User: The target is a limonene-1,2-epoxide hydrolase domain-containing protein from Actinomycetota.

Target sequence: MTPLDTVNAFIAAIERNDLDAALTLVSPDCEYDNVPMMKVHGPEAMRGILGPMFARCHEISWPVHRQAAAGNVVFNERTDKFRMDHGWVELPVNGVWEVVDGKITLWRDYFDLQSYLKQFPADNPR

Starting nanobody, numbered sequentially along the chain: QVQLQESGGGLVQAGGSLRLSCAASGNIYGLFYMGWYRQAPGKEREFVAAIFQYGFTTYADSVKGRFTISRDNAKNTVYLQMNSLKPEDTAVYYCASGFPVYWGQGTQVTVSS

This is the structural model for those sequences.
């Protein structure tokens, strides 16, 4: 699989809400960097962050609008969309990824923090 | 799982101050982001302030300069210092964490004129 194929397979697994499958594509030392929020390392940390959120999602859609690869580095522009109890959360994201030996070693997302945080105050049953 | 418990709400006169606390326990990955939202009667819940893993903070425009968010990592507690309070700040204040996916039960703040 090319680096681009690996990243797109990871996104496809997330869209199926299959975090276990997604994390099989991640190296043990993978850096997950949500640039405005936090940086963690490895699939255990990634599960601790992503798992609780995805458990509350009824639907996940991360359409990739543009992508490119240069050697082991992948870039994509996408919209990360999550359907939760209070409605859709939609986040335009620019991602930078590295893939080594068929495993993601870097996932770095850039996005507008205030646009994200403001989408959670809508009236929301628990 | 993360459990959040707010405290420090109450009745205060306009121009006064209150300090809210939110004690957190549970999954450490849910604590990389902690914040405050508020909901006044008949209004939607709105973002107030957030503090992130490395100390970065951000505020809603309506509270900027009057409210300060901070945390004590030894106690897993986040604080919201609210100064120069206005009747418009009257609301139930909710602590939130993890993206957010975890919410406290809320604490009432009432600002009398």
């Amino acid at each position: 699989m090319t680096p681009l194929d690996t990243v797109n397979a990871f996104i496809a697994a997330i869209e199926r809400n299959d975090l276990d499958a997604a994390l099989t594509l991640v190296s043990p030392d993978c850096e997950y960097d949500n640039v405005p929020m936090m940086k963690v390392h490895g699939p255990e940390a990634m599960r601790g962050i992503l798992g609780p959120m995805f458990a509350r999602c009824h639907e996940i859609s991360w359409p990739v609008h543009r992508q490119a690869a240069a050697g082991n580095v992948v870039f994509n522009e996408r919209t990360d969309k999550f359907r939760m109890d209070h409605g859709w959360v939609e986040l335009p994201v620019n991602g930078v990824w590295e893939v080594v030996d068929g495993k993601i070693t870097l996932w770095r997302d850039y996005f507008d923090l205030q646009s994200y945080l403001k989408q959670f105050p809508a009236d929301n049953p628990r | 799982q993360v459990q959040l418990q707010e405290s420090g709400g109450g009745l205060v006169q306009a121009g006064g101050s209150l300090r809210l606390s939110c004690a957190a326990s549970g999954n450490i990955y849910g604590l990389f982001y902690m914040g405050w939202y508020r909901q006044a009667p008949g209004k939607e819940r709105e973002f107030v302030a957030a503090i992130f893993q490395y100390g970065f903070t951000t505020y809603a425009d309506s509270v900027k300069g009057r409210f300060t968010i901070s945390r004590d990592n030894a106690k897993n507690t986040v604080y919201l210092q609210m100064n120069s309070l206005k009747p418009e700040d009257t609301a139930v204040y909710y602590c939130a964490s993890g993206f957010p996916v975890y919410w406290g039960q809320g604490t009432q703040v009432t600002v009398s004129s």

Reply: Every structure and change in binding described here is predicted, not measured.

User: The first candidate swaps F to W at position 99 in the binder's CDR3. F99 rests against target M38, I49, M53 and Y116. What happens to binding?

Reply: It probably improves, and this becomes the template. W99 keeps a backbone hydrogen bond to target Y116, though it stops packing there, and now reaches M37 and L50 and bonds to the backbone of I49. The larger indole likely fills this hydrophobic pocket better, and it offers an NH donor that phenylalanine lacks.

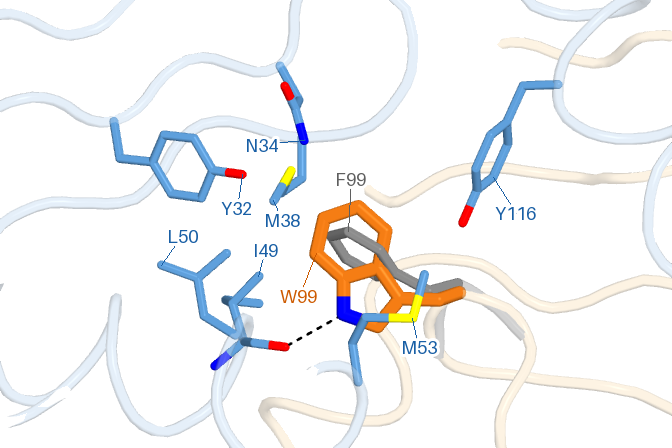
F to W at position 99, with the old side chain gray, the new one orange and target residues, including I49, L50 and M53, blue. Each close-up shows one of several predicted models, with close polar atoms joined by dashes; the text counts only contacts that most of the models share.

User: Next come F to L at position 32 in CDR1 and V to N at position 101 in CDR3. F32 touches target M37, M38 and I49, while V101 meets P52, M53 and R56. Is the pair neutral?

Reply: No, it's predicted to be very detrimental, with no reliable binding pose. Shrinking one hydrophobic contact and making another polar could each be costly.

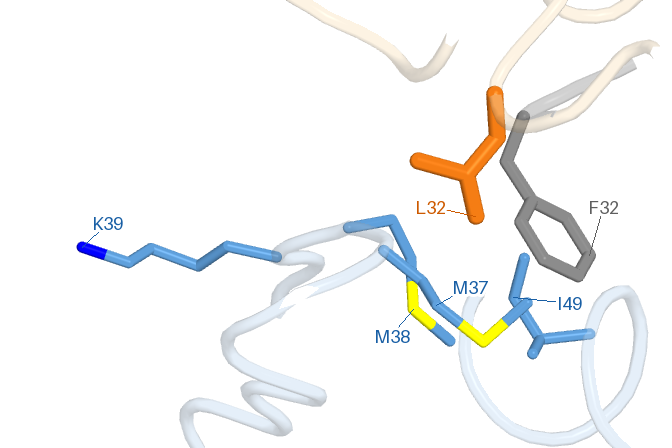
F to L at position 32, with target M37, M38 and I49.

User: Are G to N at position 98 and Y to R at position 102 likely to be harmful? In CDR3, G98 grazes target M37 and Y102 lies against P52.

Reply: Yes, likely very harmful, and the placement becomes uncertain. Asparagine may crowd the loop beside W99, or arginine may be repelled by the target's R56.

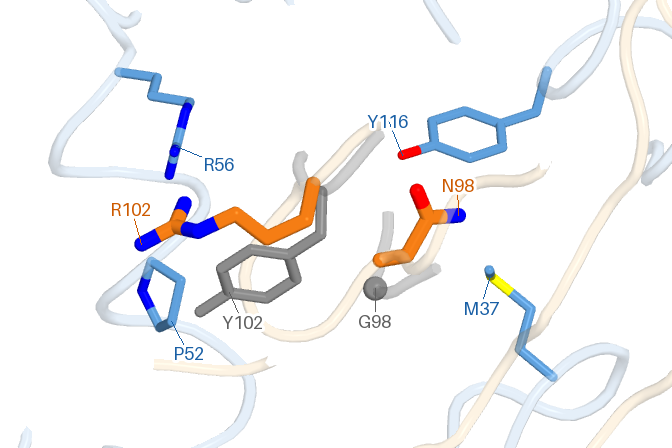
G to N at position 98 and Y to R at position 102, with target M37, P52 and R56.

User: What is expected of G to A at position 98 with P to E at position 100? The binder's P100 sits against target F120.

Reply: Binding is likely far weaker than the template's, and no convincing pose emerges. Glutamate brings charge to a nonpolar patch, and replacing either glycine or proline could reshape CDR3.

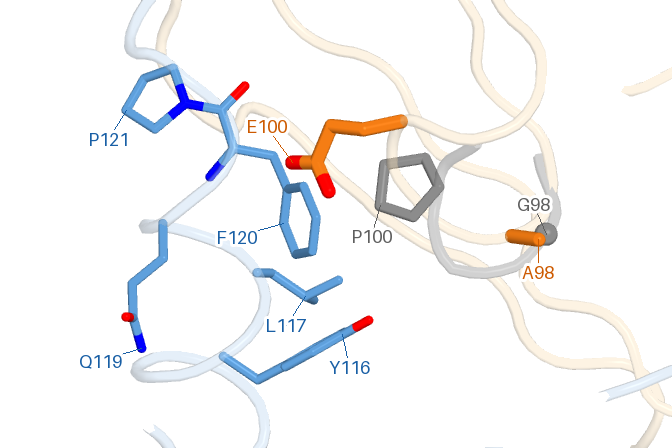
G to A at position 98 and P to E at position 100, with target Y116, L117 and F120.

User: What happens with Y to K at position 29 in CDR1 and Q to F at position 53 in CDR2? Y29 covers target A45 and G48. Q53 touches M38 and hydrogen-bonds to the backbone of K39.

Reply: Binding probably deteriorates sharply. Neither new residue holds a lasting contact. Lysine seems a poor substitute for a ring lying on a helix, and phenylalanine cannot make glutamine's hydrogen bond.

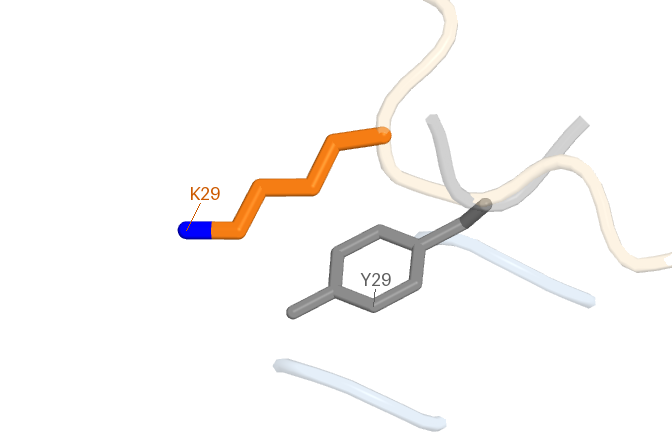
Y to K at position 29, with no target residue near enough to draw.

User: Is Y to D at position 29 with Y to V at position 102 neutral? These tyrosines contact the same target helix, at A45 and G48 and at P52 respectively.

Reply: No, the predicted loss is large, and the pose is unresolved. Both swaps remove a broad ring, and aspartate might also be repelled by the target's E44.

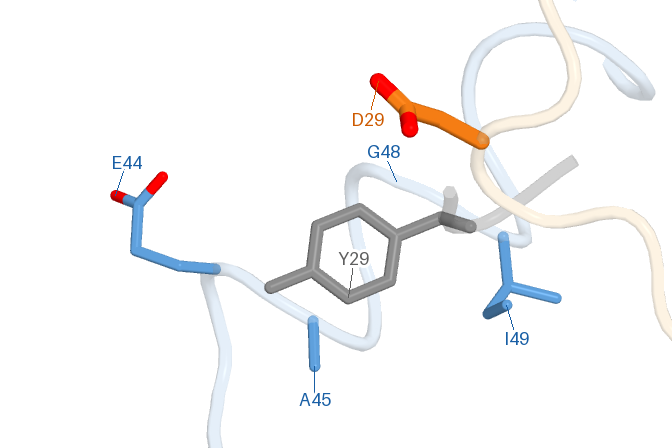
Y to D at position 29, with target E44, A45 and G48.

User: Would F to I at position 32 with Y to T at position 102 do harm? The old rings meet target M37, M38 and I49, and P52, respectively.

Reply: Yes, probably a great deal. No dependable pose is found. These smaller, branched side chains may cover too little surface, though either could be responsible.

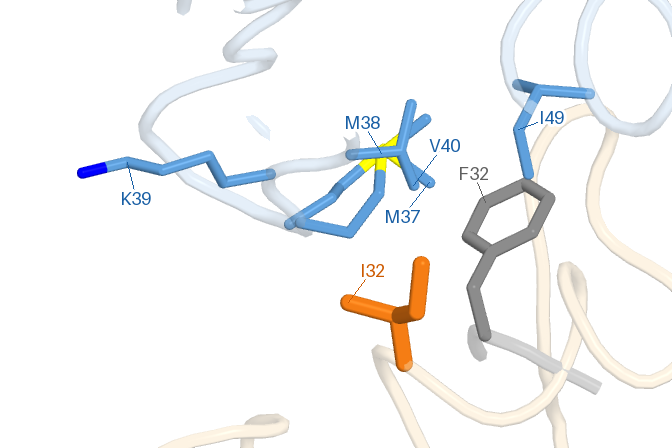
F to I at position 32, with target M37, M38 and I49.

User: How should N to R at position 27 with F to L at position 32 compare? In CDR1, N27 only brushes target G48, while F32 lies on the methionine pair and I49.

Reply: Binding is likely much impaired, without a trustworthy pose. Each swap of F32 so far accompanies a large loss, suggesting that its ring matters, but none comes alone.

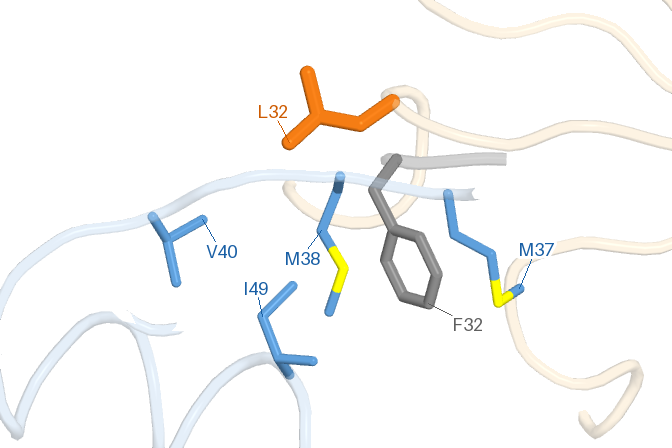
F to L at position 32, with target M37, M38, V40 and I49.

User: What do V to W at position 101 and Y to F at position 102 do? V101 touches target P52 and M53 and makes a backbone hydrogen bond with R56. Y102 also touches P52.

Reply: Binding probably falls steeply, and the binder has no settled placement. Tryptophan may be too bulky for valine's space, although the lost hydroxyl at 102 could also contribute.

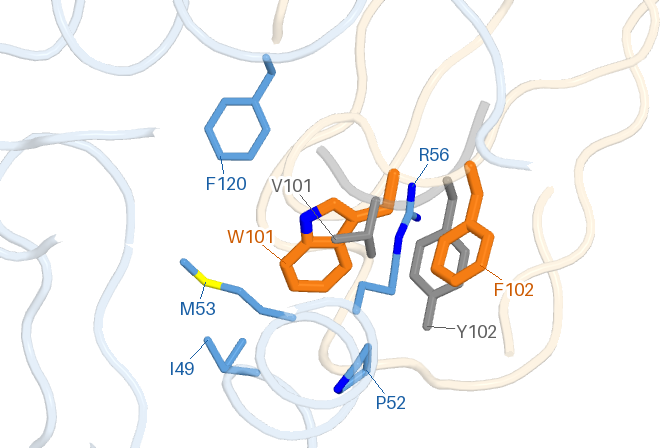
V to W at position 101 and Y to F at position 102, with target P52, M53 and R56.

User: Is Q to E at position 53 with Y to R at position 59 neutral? In CDR2, Q53 bonds to the backbone of target K39, and Y59 uses its own backbone to bond to Q114.

Reply: No, it's predicted to be strongly detrimental, leaving the pose in doubt. Glutamate lacks glutamine's hydrogen bond donor, which may matter. The backbone contact at 59 says little about arginine's effect.

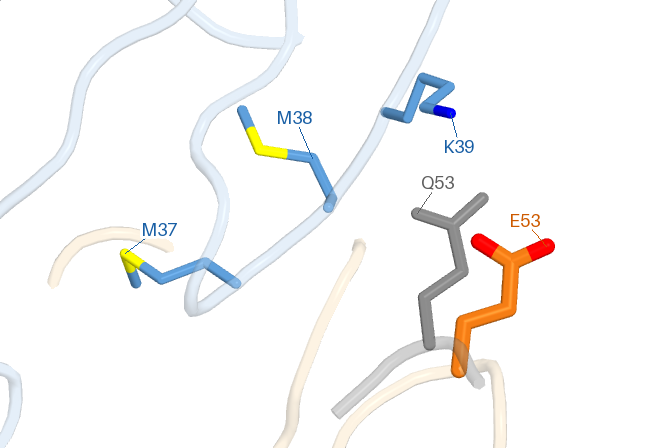
Q to E at position 53, with target M37, M38 and K39.

User: Are I to P at position 28 and F to T at position 56 likely to hurt? I28 in CDR1 has no regular target contact, and F56 in CDR2 touches target L113.

Reply: No, they're likely beneficial, and both join the template. Neither new residue keeps in touch with the target. Binder W99 gains packing on target Y116, while binder Y33 loses M37. These contacts don't explain the gain, though proline might steady CDR1.

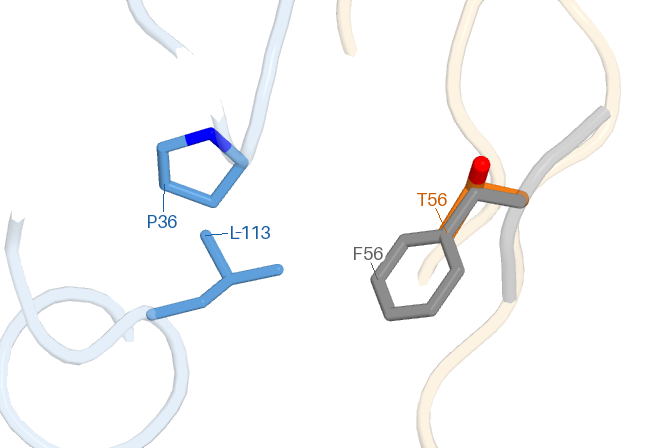
F to T at position 56, with target P36 and L113.

User: What's the outlook for Y to K at position 29 with P to V at position 100? Y29 now covers target A45, G48 and I49, and P100 meets F120.

Reply: Binding is likely far below the template's. The binder adopts a different pose, with K29 disengaged and V100 against target Y116 and L117. Losing either the aromatic contact or proline's rigidity could explain it.

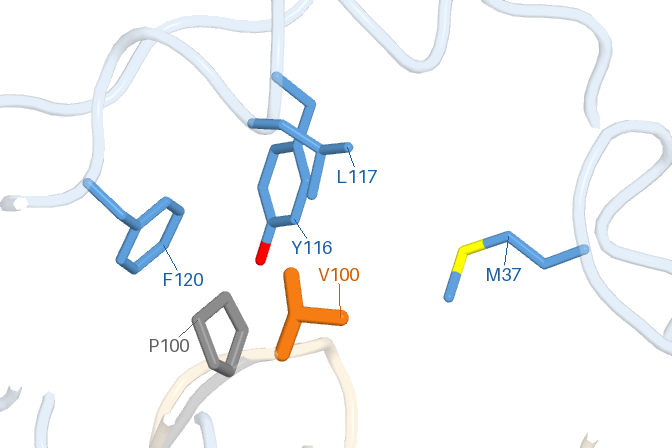
P to V at position 100, with target Y116, L117 and F120.

User: What happens with Y to F at position 33 in CDR1 and F to L at position 52 in CDR2? Y33 touches target L117, and F52 touches M37 and L113.

Reply: Binding probably improves, making this the template. F33 contacts both M37 and L117, L52 keeps only M37, and the binder's framework F47 gains target Q114. Dropping a hydroxyl and trimming a neighbor may let these nonpolar surfaces fit more closely, but neither swap can be credited alone.

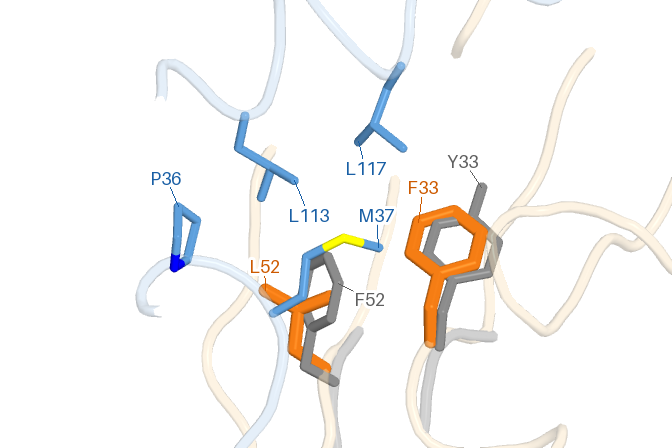
Y to F at position 33 and F to L at position 52, with target M37, L113 and L117.

User: Is F to L at position 33 neutral by itself? F33 spans target M37 and L117.

Reply: No, it's predicted to be highly detrimental. The pose shifts, L33 moves to target M38 and I49, and binder Y29 loses its helix contacts. The ring likely helps hold the binder in register.

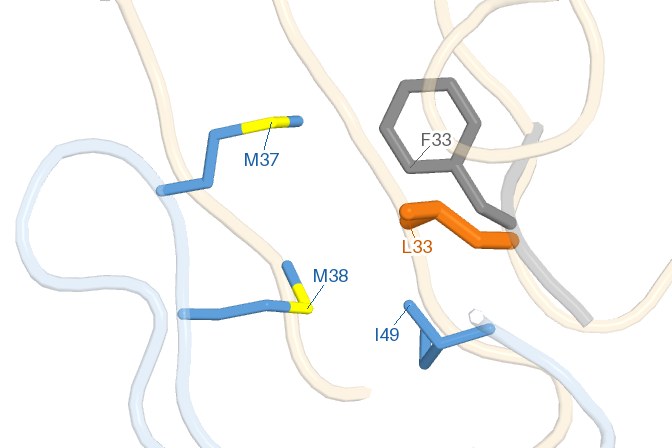
F to L at position 33, with target M37, M38 and I49.

User: Is that swap, F to L at position 33, likely to do harm together with P to L at position 100? The template's F33 meets target M37 and L117, and its P100 meets F120.

Reply: Yes, likely harmful, though less so than the previous candidate. Here L33 keeps M37 and L117, so leucine can occupy that site. L100 spreads over target Y116, L117 and F120, but binder W99 loses M38 and its bond to I49, suggesting a disturbed CDR3.

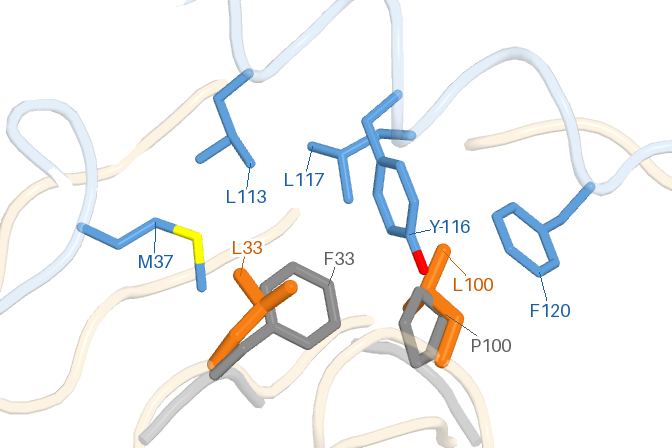
F to L at position 33 and P to L at position 100, with target M37, L117 and F120.

User: What is expected of P to L at position 100 alone, replacing the proline against target F120?

Reply: Binding is likely impaired relative to the template. L100 again adds Y116 and L117, yet the hydrogen bonds from binder W99 to target I49 and from binder Y59 to target Q114 disappear. Proline probably shapes the loop to seat W99, which outweighs the extra packing.

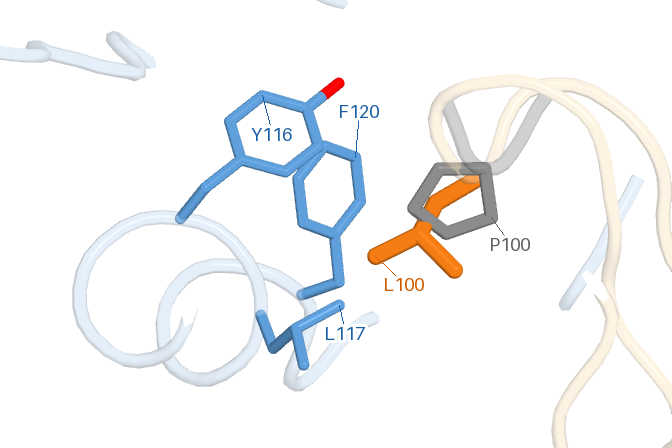
P to L at position 100, with target Y116, L117 and F120.

User: What about F to L at position 32 with L to Y at position 52? F32 rests on target M37, M38 and I49, and L52 on M37.

Reply: Binding probably deteriorates greatly. L32 retains only M38. Y52 touches M37 and P36 and bonds to the latter's backbone, but the pose shifts, and framework Y37 and R45 lose their hold on target L117, F120 and P121. The new bond apparently cannot make up for that.

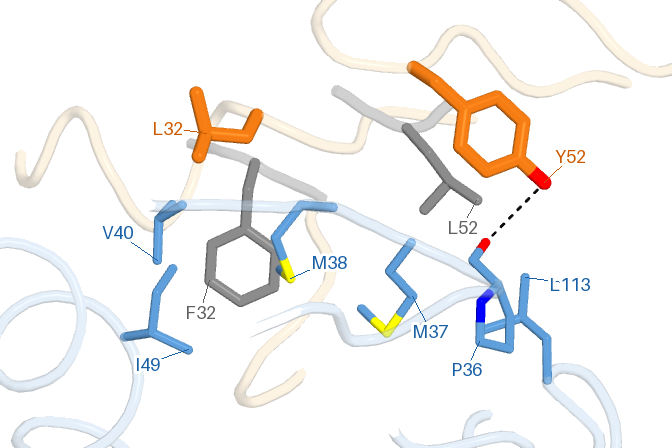
F to L at position 32 and L to Y at position 52, with target P36, M37, M38 and I49.

User: Is A to Y at position 50 neutral? This CDR2 alanine makes only glancing contact with target L117.

Reply: No, a large loss is predicted. Y50 reaches target L113, but the binder shifts and its Y37 and F47 both lose L117. The ring likely props apart surfaces that alanine allows to meet.

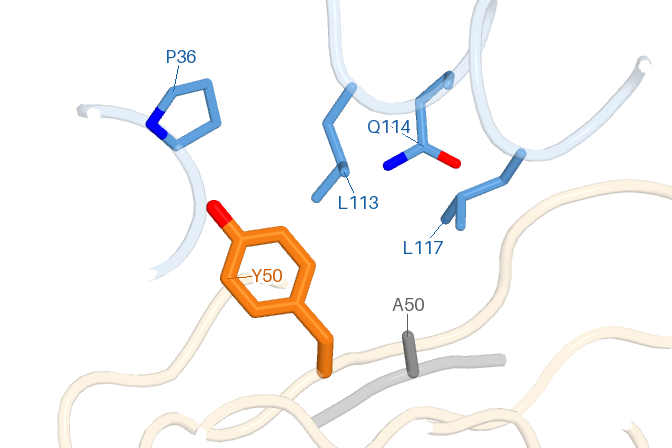
A to Y at position 50, with target L113, Q114 and L117.

User: Are G to S at position 30 and Y to G at position 54 likely to be harmful? G30 in CDR1 has no consistent contact, and Y54 in CDR2 skims target K39.

Reply: No, they're likely neutral, so the template stays. S30 brushes target G48 and P52, and G54 makes no lasting contact. Both positions seem peripheral.

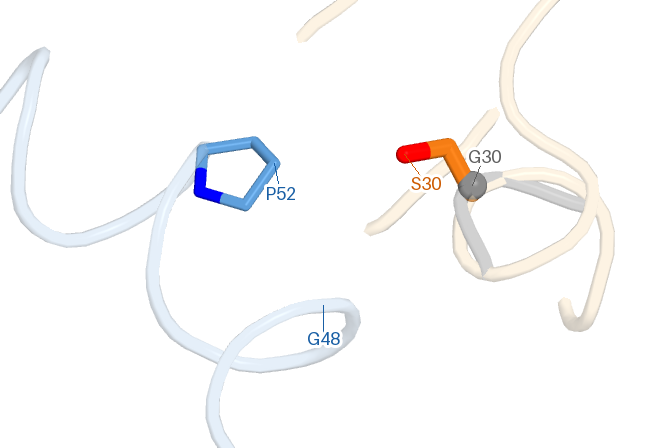
G to S at position 30, with target G48 and P52.

User: Which design comes out best, and what does this target want?

Reply: The best carries P28, F33, L52, T56 and W99. It has a confidently modelled interface and is predicted to bind far better than the starting nanobody.

Final sequence: QVQLQESGGGLVQAGGSLRLSCAASGNPYGLFFMGWYRQAPGKEREFVAAILQYGTTTYADSVKGRFTISRDNAKNTVYLQMNSLKPEDTAVYYCASGWPVYWGQGTQVTVSS

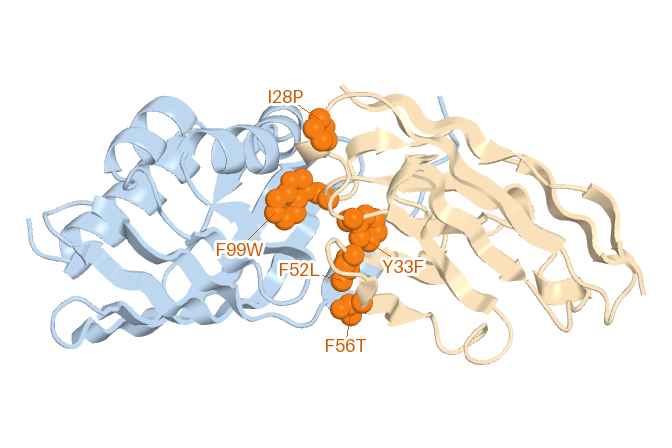
The final complex, with the target pale blue, the binder pale orange and side chains that differ from the start as orange spheres.

The predictions favor a closely fitted hydrophobic surface. The clearest preferences are tryptophan at binder position 99, among target M37, M38, I49, L50 and M53, proline at 100 against F120, phenylalanine at 33 between M37 and L117, and a small residue at 50. That last one seems to leave room for framework Y37 and F47 to meet target L117.

Paired swaps give weaker support for keeping aromatic Y29, F32 and Y102, compact V101, flexible G98 and hydrogen-bonding Q53, and for leucine at 52. Positions 54 and 56 can do without their rings.

The predictions disfavor shrinking the central aromatics, adding bulk at 50 and replacing P100, and every candidate that introduces a charge fares poorly, though always alongside another swap. Extra contacts are not expected to help when they unseat W99 or pull the framework away from the target.